The starting design was a nanobody directed at Pal, the bacterial peptidoglycan-associated lipoprotein.

Target sequence: MVYFAYDKSIITTAFGEVIQKNYEWITENPDVQIQLEGHCDERGTNEYNLALGERRAKAVFDYLISLGASPSQFSLVSFGEERPADQGSNEVAWRKNRRVEFTRL

Starting nanobody: EVQLVESGGGLVQPGGSLRLSCTTSTSLFSIIAMGWYRQAPGKQRELVASIIDSGFTNYADSMKGRFTISRDNARNTVFLEMNNLTTEDTAVYYCNALVLPRGEPMKNYWGQGTQVTVSS

Computed backbone of the complex, before any changes:
Amino acid sequence: MVYFAYDKSIITTAFGEVIQKNYEWITENPDVQIQLEGHCDERGTNEYNLALGERRAKAVFDYLISLGASPSQFSLVSFGEERPADQGSNEVAWRKNRRVEFTRL
Amino acid sequence: EVQLVESGGGLVQPGGSLRLSCTTSTSLFSIIAMGWYRQAPGKQRELVASIIDSGFTNYADSMKGRFTISRDNARNTVFLEMNNLTTEDTAVYYCNALVLPRGEPMKNYWGQGTQVTVSS
Repeated sequence: MVYFAYDKSIITTAFGEVIQKNYEWITENPDVQIQLEGHCDERGTNEYNLALGERRAKAVFDYLISLGASPSQFSLVSFGEERPADQGSNEVAWRKNRRVEFTRL
Repeated sequence: EVQLVESGGGLVQPGGSLRLSCTTSTSLFSIIAMGWYRQAPGKQRELVASIIDSGFTNYADSMKGRFTISRDNARNTVFLEMNNLTTEDTAVYYCNALVLPRGEPMKNYWGQGTQVTVSS
């Protein structure tokens, strides 16, 4: 998983390494389709968080393409705030929710 | 709904060149990635070249130095310049566009394909 700061879609160096490892596996498995799922914590409107999740998924996609991945191997979707990893209303929960998931289809 | 129309395919001798074009029915600004793929008979479709909305380009290793992808946003067109063609480049070439609609999963659109035949 790739995690984000509040209201951000910036890929940090640490999460660049996570993406690199996923890239390596993805190129070794060219027949696999990967869904990049953008997620947010609950703060803000559903519409705002849907767009933020799209930007997060897009940022991870662009990073993978810059490494050499084939665009057609990916699907992108945003769930906004609707699929929390942790339903709490605190920073511990919100930190877990600000993420992009890699799901094998 | 996005439509993609390829053109520029045809018959060419080994060592020759072709320029493929793919015109979209929507602005290239709304498309997050475009690419050219090819499929020879009995083989899997393979990436030839891709370009994302930032302008970053990728090429399959066997195409490096011979093929160039580019785009013209004003004409909603993506090009593939192919040089030093060999018989192994014979295939149907497909344009691909990836669109991320608000609130929906990414949509993947394909053109009808244009035949490239390299033969003496």

Nothing was measured in the lab: every structure and every effect came from a prediction model's assessment of the interface. Residues are numbered sequentially along each chain, without an antibody numbering scheme.

The nanobody lay across a helix and a neighbouring strand of Pal. CDR1 and CDR2 covered the helix from Lys58 to Ser66, while the framework met the target's Ser70 and Ser72. CDR3 reached from Pal's Phe61 and Pro71 to Glu54, and paired with the strand at Leu76. Each mutant was built on the working design, the best so far, and compared with it.

## Mutant 1: positions 32, 53 and 106

Ile32→Tyr in CDR1, Asp53→Asn in CDR2 and Met106→Leu in CDR3 are together expected to hurt badly. Ile32 had rested against Pal's Lys58 and Phe61, Asp53 had formed a salt bridge with that lysine, and Met106 had lain along the target strand. The mutant could not be placed reliably, so the lost charge and the two changes in shape all remained suspects.

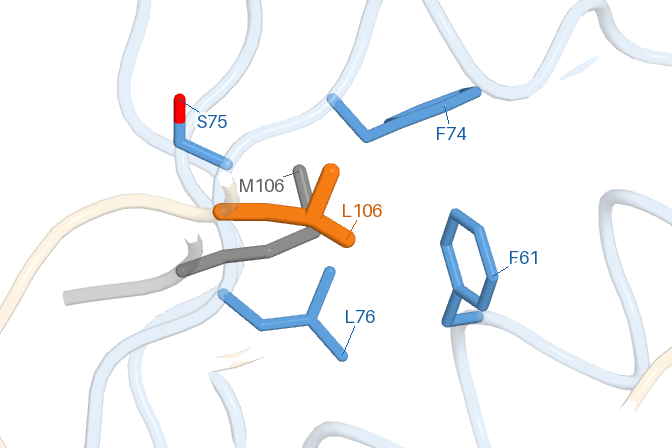
Met106→Leu near Pal's Phe61, Phe74, Ser75 and Leu76, with the old side chain gray, the new one orange and target residues blue. The close-ups each come from a single predicted structure, whose polar contacts are dashed; only those that persist from model to model count as bonds in the text.

## Mutant 2: positions 98, 102 and 105

Three CDR3 mutations, Leu98→Val, Arg102→Glu and Pro105→Gly, are expected to hurt. The shorter valine kept Pal's Pro71 but no longer reached Phe61. Glu102 gave up the salt bridge to the target's Glu54, and Gly105 left Val77. Hydrogen bonds from the binder's Gly103 and Met106 backbones also disappeared, suggesting that the loop had loosened.

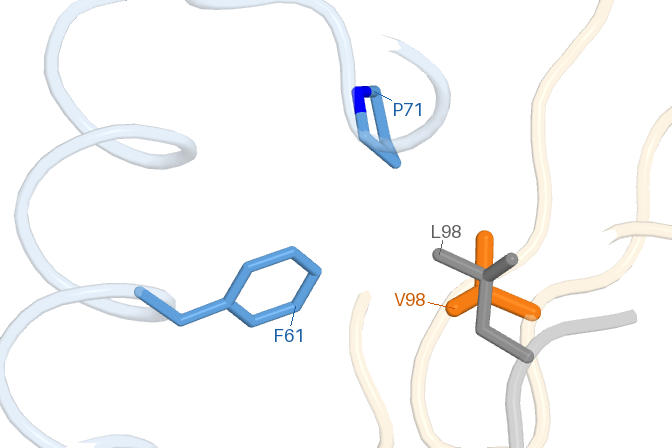
Leu98→Val beside the target's Phe61 and Pro71.

## Mutant 3: positions 29, 32 and 98

Phe29→Ser and Ile32→Leu in CDR1, with Leu98→Ala in CDR3, are expected to make little difference. Position 29 had no lasting contact either way, and Leu32 covered Pal's Lys58 and Phe61 as isoleucine had. Ala98 withdrew from the interface, but the binder's Ala33 picked up Pro71 and its Met106 picked up Phe74, perhaps compensating. The working design stayed unchanged.

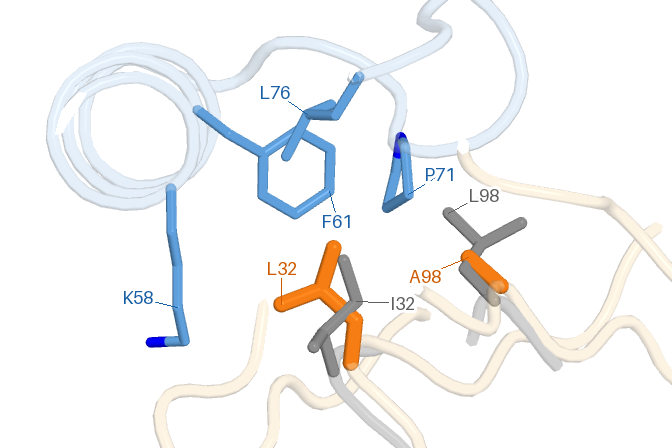
Ile32→Leu and Leu98→Ala with Pal's Lys58, Phe61, Pro71 and Leu76.

## Mutant 4: positions 50, 58 and 98

Ser50→Asn and Asn58→Asp in CDR2, combined with Leu98→Val, are expected to hurt severely. No dependable complex emerged. Ser50 had sat against Pal's Pro71, and Asn58 had hydrogen-bonded to the backbone of Ile65. Aspartate cannot normally donate a hydrogen bond to a backbone carbonyl, which may have contributed.

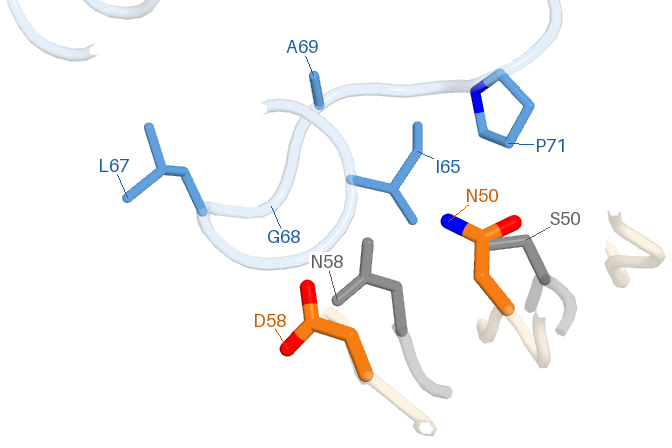
Asn58→Asp and Ser50→Asn near the target's Ile65, Gly68 and Pro71.

## Mutant 5: positions 56, 98 and 101

Phe56→Trp in CDR2, with Leu98→Tyr and Pro101→Glu in CDR3, is expected neither to help nor to hurt. The larger Trp56 added Pal's Ile65 to its contact with Ser66. Tyr98 left Phe61 and hydrogen-bonded to the target's Ser72 backbone, while the framework's Tyr37 lost its bonds to that serine, an apparent trade. Position 101 stayed peripheral, and none of the three was kept.

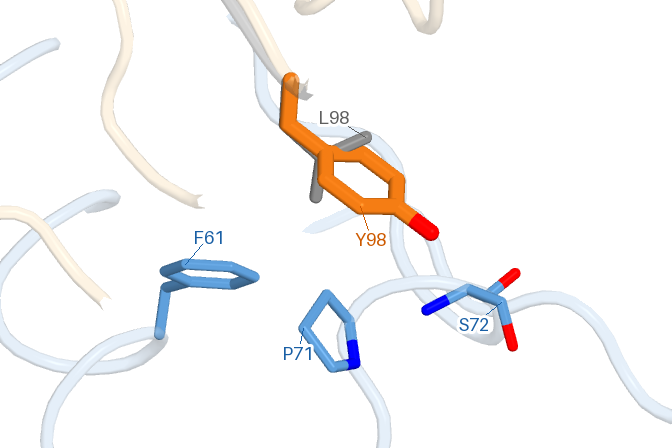
Leu98→Tyr among Pal's Phe61, Pro71 and Ser72.

## Mutant 6: positions 34, 100 and 105

Met34→Val in CDR1, with Leu100→Phe and Pro105→Arg in CDR3, is expected to help greatly. Phe100 kept the leucine's contacts with Pal's Glu54 and Leu76 and extended to Val77. Arg105 still lay against Val77 and added a hydrogen bond to the target's Gln35. A broad ring and a long side chain with a polar tip plausibly suited this greasy strand and its polar border. An indirect effect of Val34, which stayed off the interface, could not be excluded. All three entered the working design.

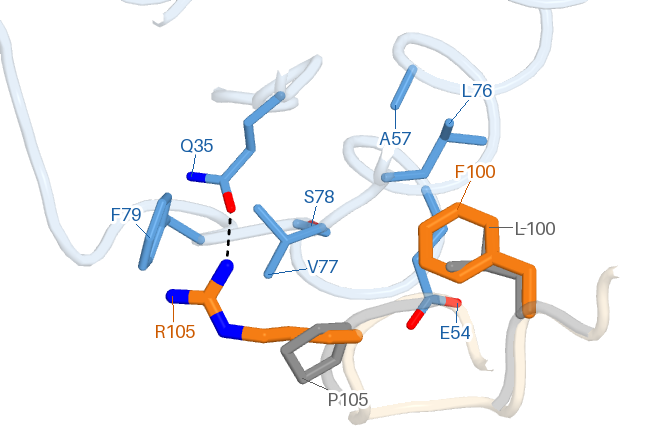
Leu100→Phe and Pro105→Arg with the target's Gln35, Glu54, Leu76 and Val77.

## Mutant 7: positions 50, 53 and 98

Ser50→Phe, Asp53→Glu and Leu98→Ala are expected to hurt. Phe50 added Pal's Ile65 to its Pro71 contact and Glu53 kept the bridge to Lys58, but Ala98 lost its contacts and the binder's Asn58 came away from Gly68. Since Ala98 had been tolerated in mutant 3, crowding by the larger CDR2 side chains seemed the likelier cause.

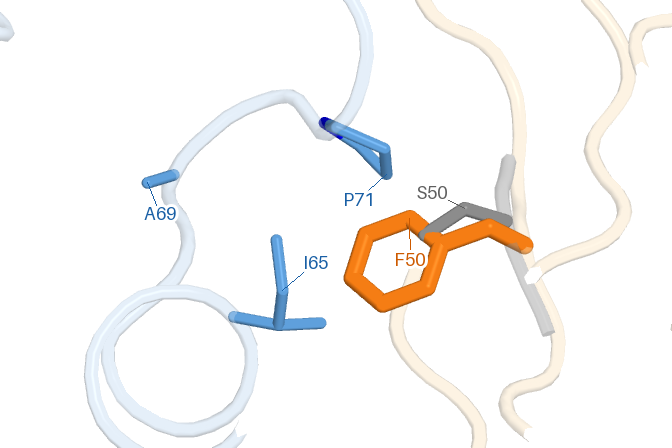
Ser50→Phe near Pal's Ile65, Ala69 and Pro71.

## Mutant 8: positions 32, 100 and 103

A large effect is expected from Ile32→Arg, Phe100→Leu and CDR3's Gly103→Val, and it is to hurt. Arg32 lost Pal's Phe61 and brought a positive charge up to Lys58, probably an unfavourable pairing. Val103 lost the backbone hydrogen bond to the target's Glu54. Leu100 made no lasting contact, although it had in the starting design, which suggested a wider disturbance of CDR3.

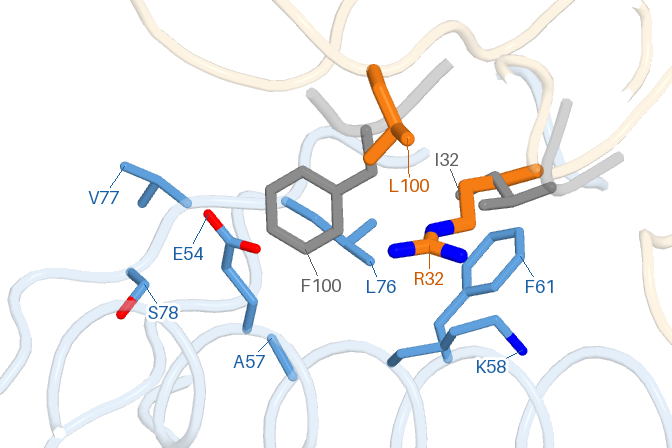
Ile32→Arg and Phe100→Leu with the target's Glu54, Lys58, Phe61 and Leu76.

## Mutant 9: positions 32, 52 and 100

Ile32→Pro, CDR2's Ile52→Asp and Phe100→Asn are expected to hurt heavily. The binding position became uncertain. All three original side chains had supplied hydrophobic packing, with Ile52 lying against Pal's Asp62 and Ile65. An aspartate there would face another acid, while proline may have distorted CDR1.

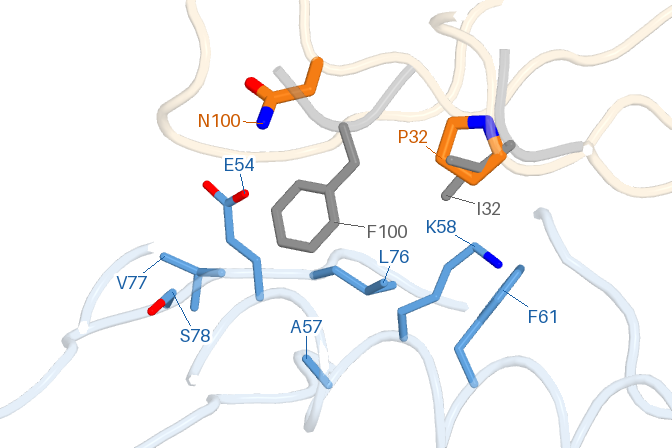
Phe100→Asn and Ile32→Pro near Pal's Lys58, Phe61, Leu76 and Val77.

## Mutant 10: positions 50, 96 and 100

Ser50→His, CDR3's Asn96→Arg and Phe100→Asp are expected to hurt a great deal. No trustworthy pose was found. In the earlier arrangement, Asp100 would have put a negative charge beside Pal's Glu54 and uncovered Leu76 and Val77. His50 and Arg96 would have added bulk near the target's Pro71 and Ser72.

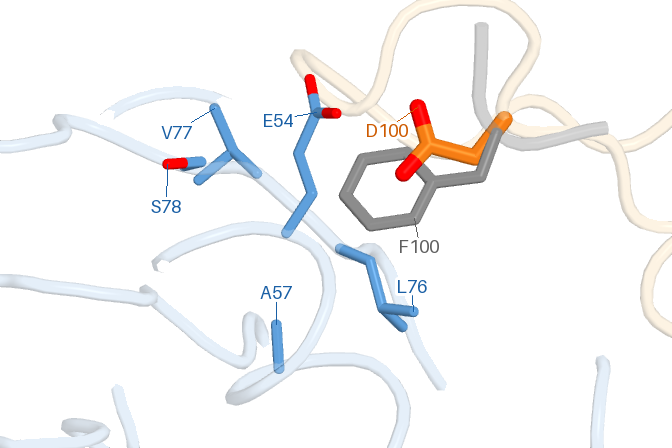
Phe100→Asp, laid onto the earlier design's pose, beside the target's Glu54, Leu76 and Val77.

## Mutant 11: positions 30, 98 and 104

Ser30→Asn in CDR1, with Leu98→Ala and Glu104→Gln in CDR3, is expected to help. Asn30 stayed clear of Pal. Ala98 vacated the target's Phe61 and Pro71, and the binder's Met106 now reached Phe61 and Phe74. Gln104 only grazed the target, but removing a negative charge near its Glu54 may have eased repulsion. The binder's Asn58 also shifted its hydrogen bond to Pal's Ser66 backbone. Ala98 had brought no gain in its earlier combinations, so it could not simply be credited. All three joined the working design.

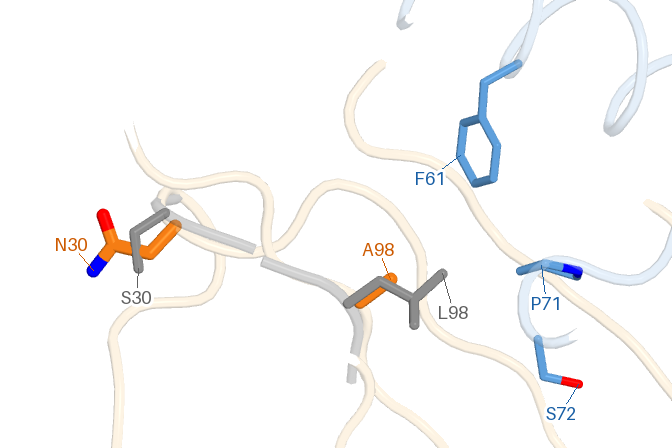
Leu98→Ala and Ser30→Asn, shown with Pal's Phe61, Pro71 and Ser72.

## Mutant 12: positions 32, 50 and 102

Ile32→Phe, Ser50→Asp and Arg102→Glu are expected to hurt sharply. The model could not settle on a complex. Like tyrosine, phenylalanine may have been too bulky against Pal's Lys58 and Phe61. Asp50 would have placed a charge against the target's Pro71, and Glu102 would have turned attraction to Glu54 into repulsion.

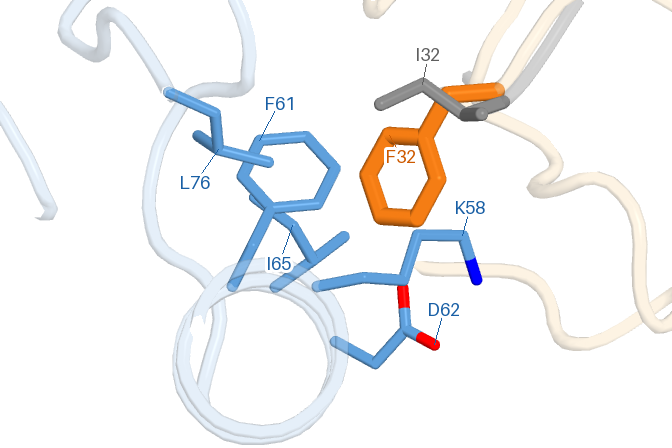
Ile32→Phe, laid onto the earlier design's pose, near the target's Lys58, Phe61 and Ile65.

## Mutant 13: positions 52, 101 and 108

Together, Ile52→Thr, Pro101→Glu and CDR3's Asn108→Phe are expected to hurt badly. The docking was unreliable. Glu101 had been tolerated in mutant 5, so suspicion fell more on the other two. Threonine offered less hydrophobic surface to Pal's Ile65, and Phe108 put a ring where asparagine had only brushed Pro71, Ser72 and Phe74.

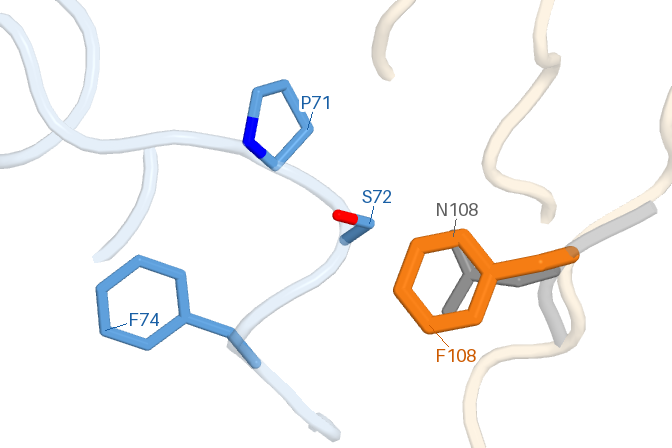
Asn108→Phe beside Pal's Pro71, Ser72 and Phe74.

## Mutant 14: positions 56, 100 and 105

Phe56→His, Phe100→Met and Arg105→Asn are expected to hurt. His56 still touched Pal's Ser66, but Met100 lost Val77, and the shorter Asn105 no longer bonded to Gln35. The binder's Arg102 also let go of the target's Ala51 and Glu54. Both contacts gained at positions 100 and 105 in mutant 6 were gone, consistent with their having mattered.

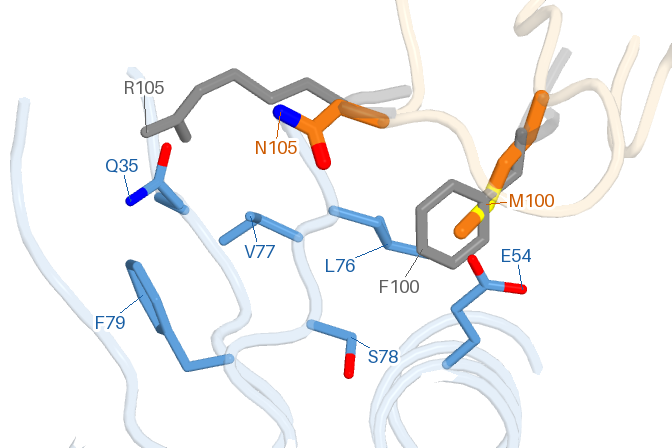
Phe100→Met and Arg105→Asn with the target's Gln35, Glu54, Leu76 and Val77.

## Mutant 15: positions 32, 100 and 105

Ile32→Asp, Phe100→Lys and Arg105→Val are expected to hurt severely. Two new salt bridges formed, from Asp32 to Pal's Lys58 and from Lys100 to its Glu54. However, Asp32 lost the target's Phe61, Lys100 lost Val77 and Val105 lost Gln35, while the binder's Arg102 gave up its own bridge. The charge pairs apparently could not repay those losses.

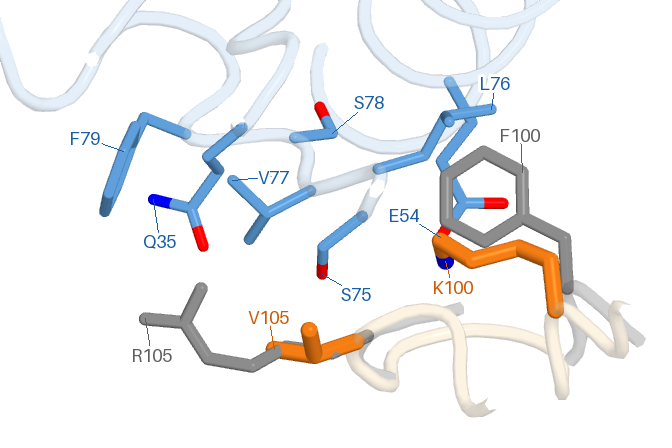
Phe100→Lys and Arg105→Val near Pal's Gln35, Glu54, Leu76 and Val77.

## Mutant 16: positions 32, 96 and 106

Ile32→Val, Asn96→Gln and Met106→Ile, all chemically conservative, are expected to hurt greatly. Val32 kept the same partners, and Gln96 settled against Pal's Ser72. Ile106 preserved the backbone pairing with the target's Leu76 but lost Phe61 and Phe74, presumably lacking methionine's flexible reach. The binder's Phe100 also slipped off Val77.

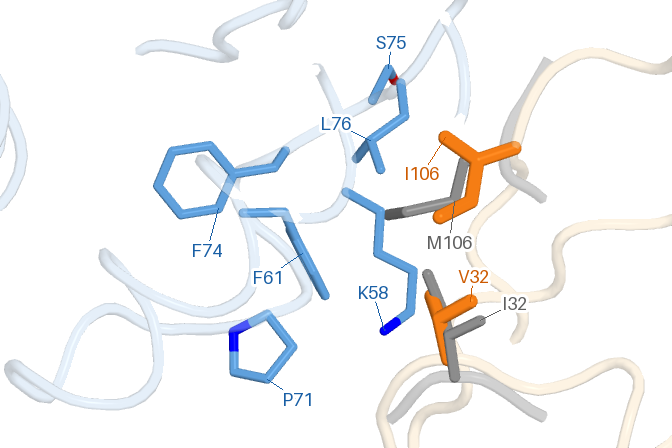
Met106→Ile and Ile32→Val with the target's Lys58, Phe61, Phe74 and Leu76.

## Mutant 17: positions 32, 58 and 101

Ile32→Val, Asn58→Asp and Pro101→Asp are expected to hurt considerably, a large setback. Val32 again touched Pal's Lys58 and Phe61, so its contacts explained little. Asp58 lost the hydrogen bond to the target's Ser66 backbone, and Asp101 made no lasting contact. The binder's Phe100 left Val77 and its Arg102 left Ala51, a shift that a new backbone bond from Gln104 to Pal's Ser78 apparently did not offset.

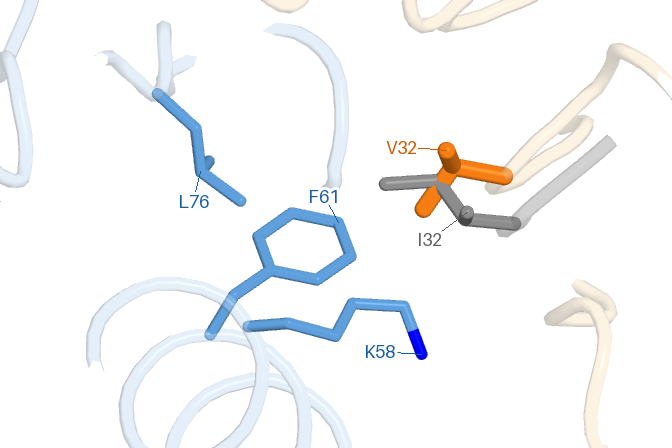
Ile32→Val against Pal's Lys58, Phe61 and Leu76.

## Mutant 18: positions 53, 102 and 103

Asp53→Glu, Arg102→Lys and Gly103→Thr are expected to hurt badly. Glu53 kept its bridge to Pal's Lys58, and Thr103 kept the backbone bond to Glu54. The clearest loss was at Lys102, which neither bridged to the target's Glu54 nor rested on Ala51. Arginine's broad, forked tip may have mattered beyond its charge, although the other two mutations could also have contributed.

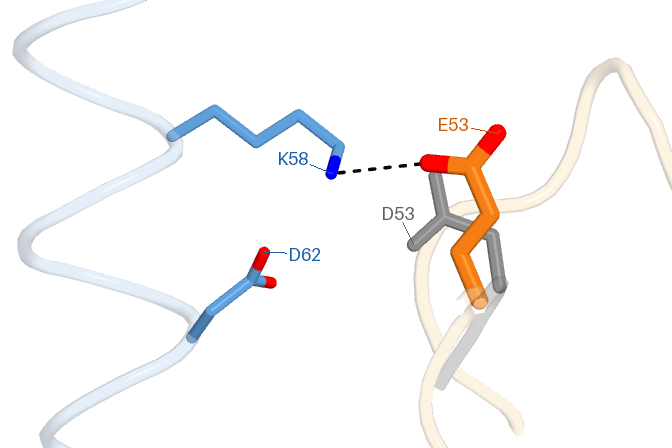
Asp53→Glu near the target's Lys58 and Asp62.

## The final design and what Pal wants

Mutant 11 was the best overall, with a confidently modelled interface and a large predicted gain over the start. It carried Ser30→Asn, Met34→Val, Leu98→Ala, Leu100→Phe, Glu104→Gln and Pro105→Arg.

Final nanobody: EVQLVESGGGLVQPGGSLRLSCTTSTSLFNIIAVGWYRQAPGKQRELVASIIDSGFTNYADSMKGRFTISRDNARNTVFLEMNNLTTEDTAVYYCNAAVFPRGQRMKNYWGQGTQVTVSS

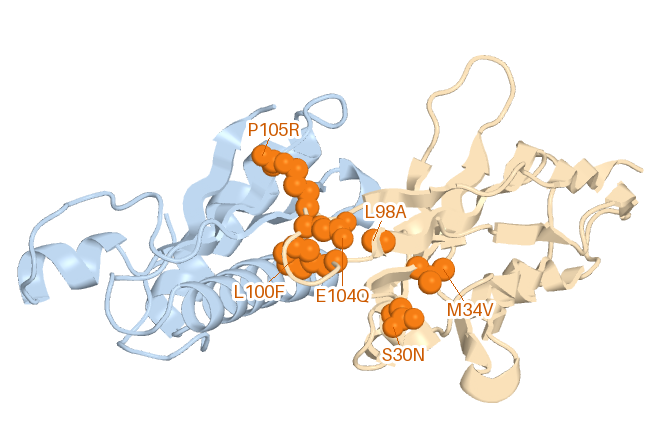
The final complex, with Pal pale blue, the nanobody pale orange and side chains that differ from the start as orange spheres.

Because mutations always came in groups, the preferences at single positions are inferences. In CDR3, the predictions favor an aromatic residue at 100 over Pal's Leu76 and Val77, arginine at 102 for Glu54, and arginine at 105 for Gln35. They also favor glycine at 103 and a flexible methionine at 106, pairing with the target strand while reaching Phe61 and Phe74. With that methionine present, position 98 can be small.

Along the target helix, the predictions favor isoleucine or leucine at binder position 32 and isoleucine at 52, with Asp53 facing Pal's Lys58 and Asn58 bonding to its backbone. A small serine at 50 suits the target's Pro71, and the framework's Tyr37 supplies hydrogen bonds to Ser70 and Ser72.

They argue against rings, charges or shorter side chains at binder position 32, extra bulk at 50, and acids at 52, 58, 100 or 102. Above all, they favor keeping the close hydrophobic fit over trading it for new salt bridges.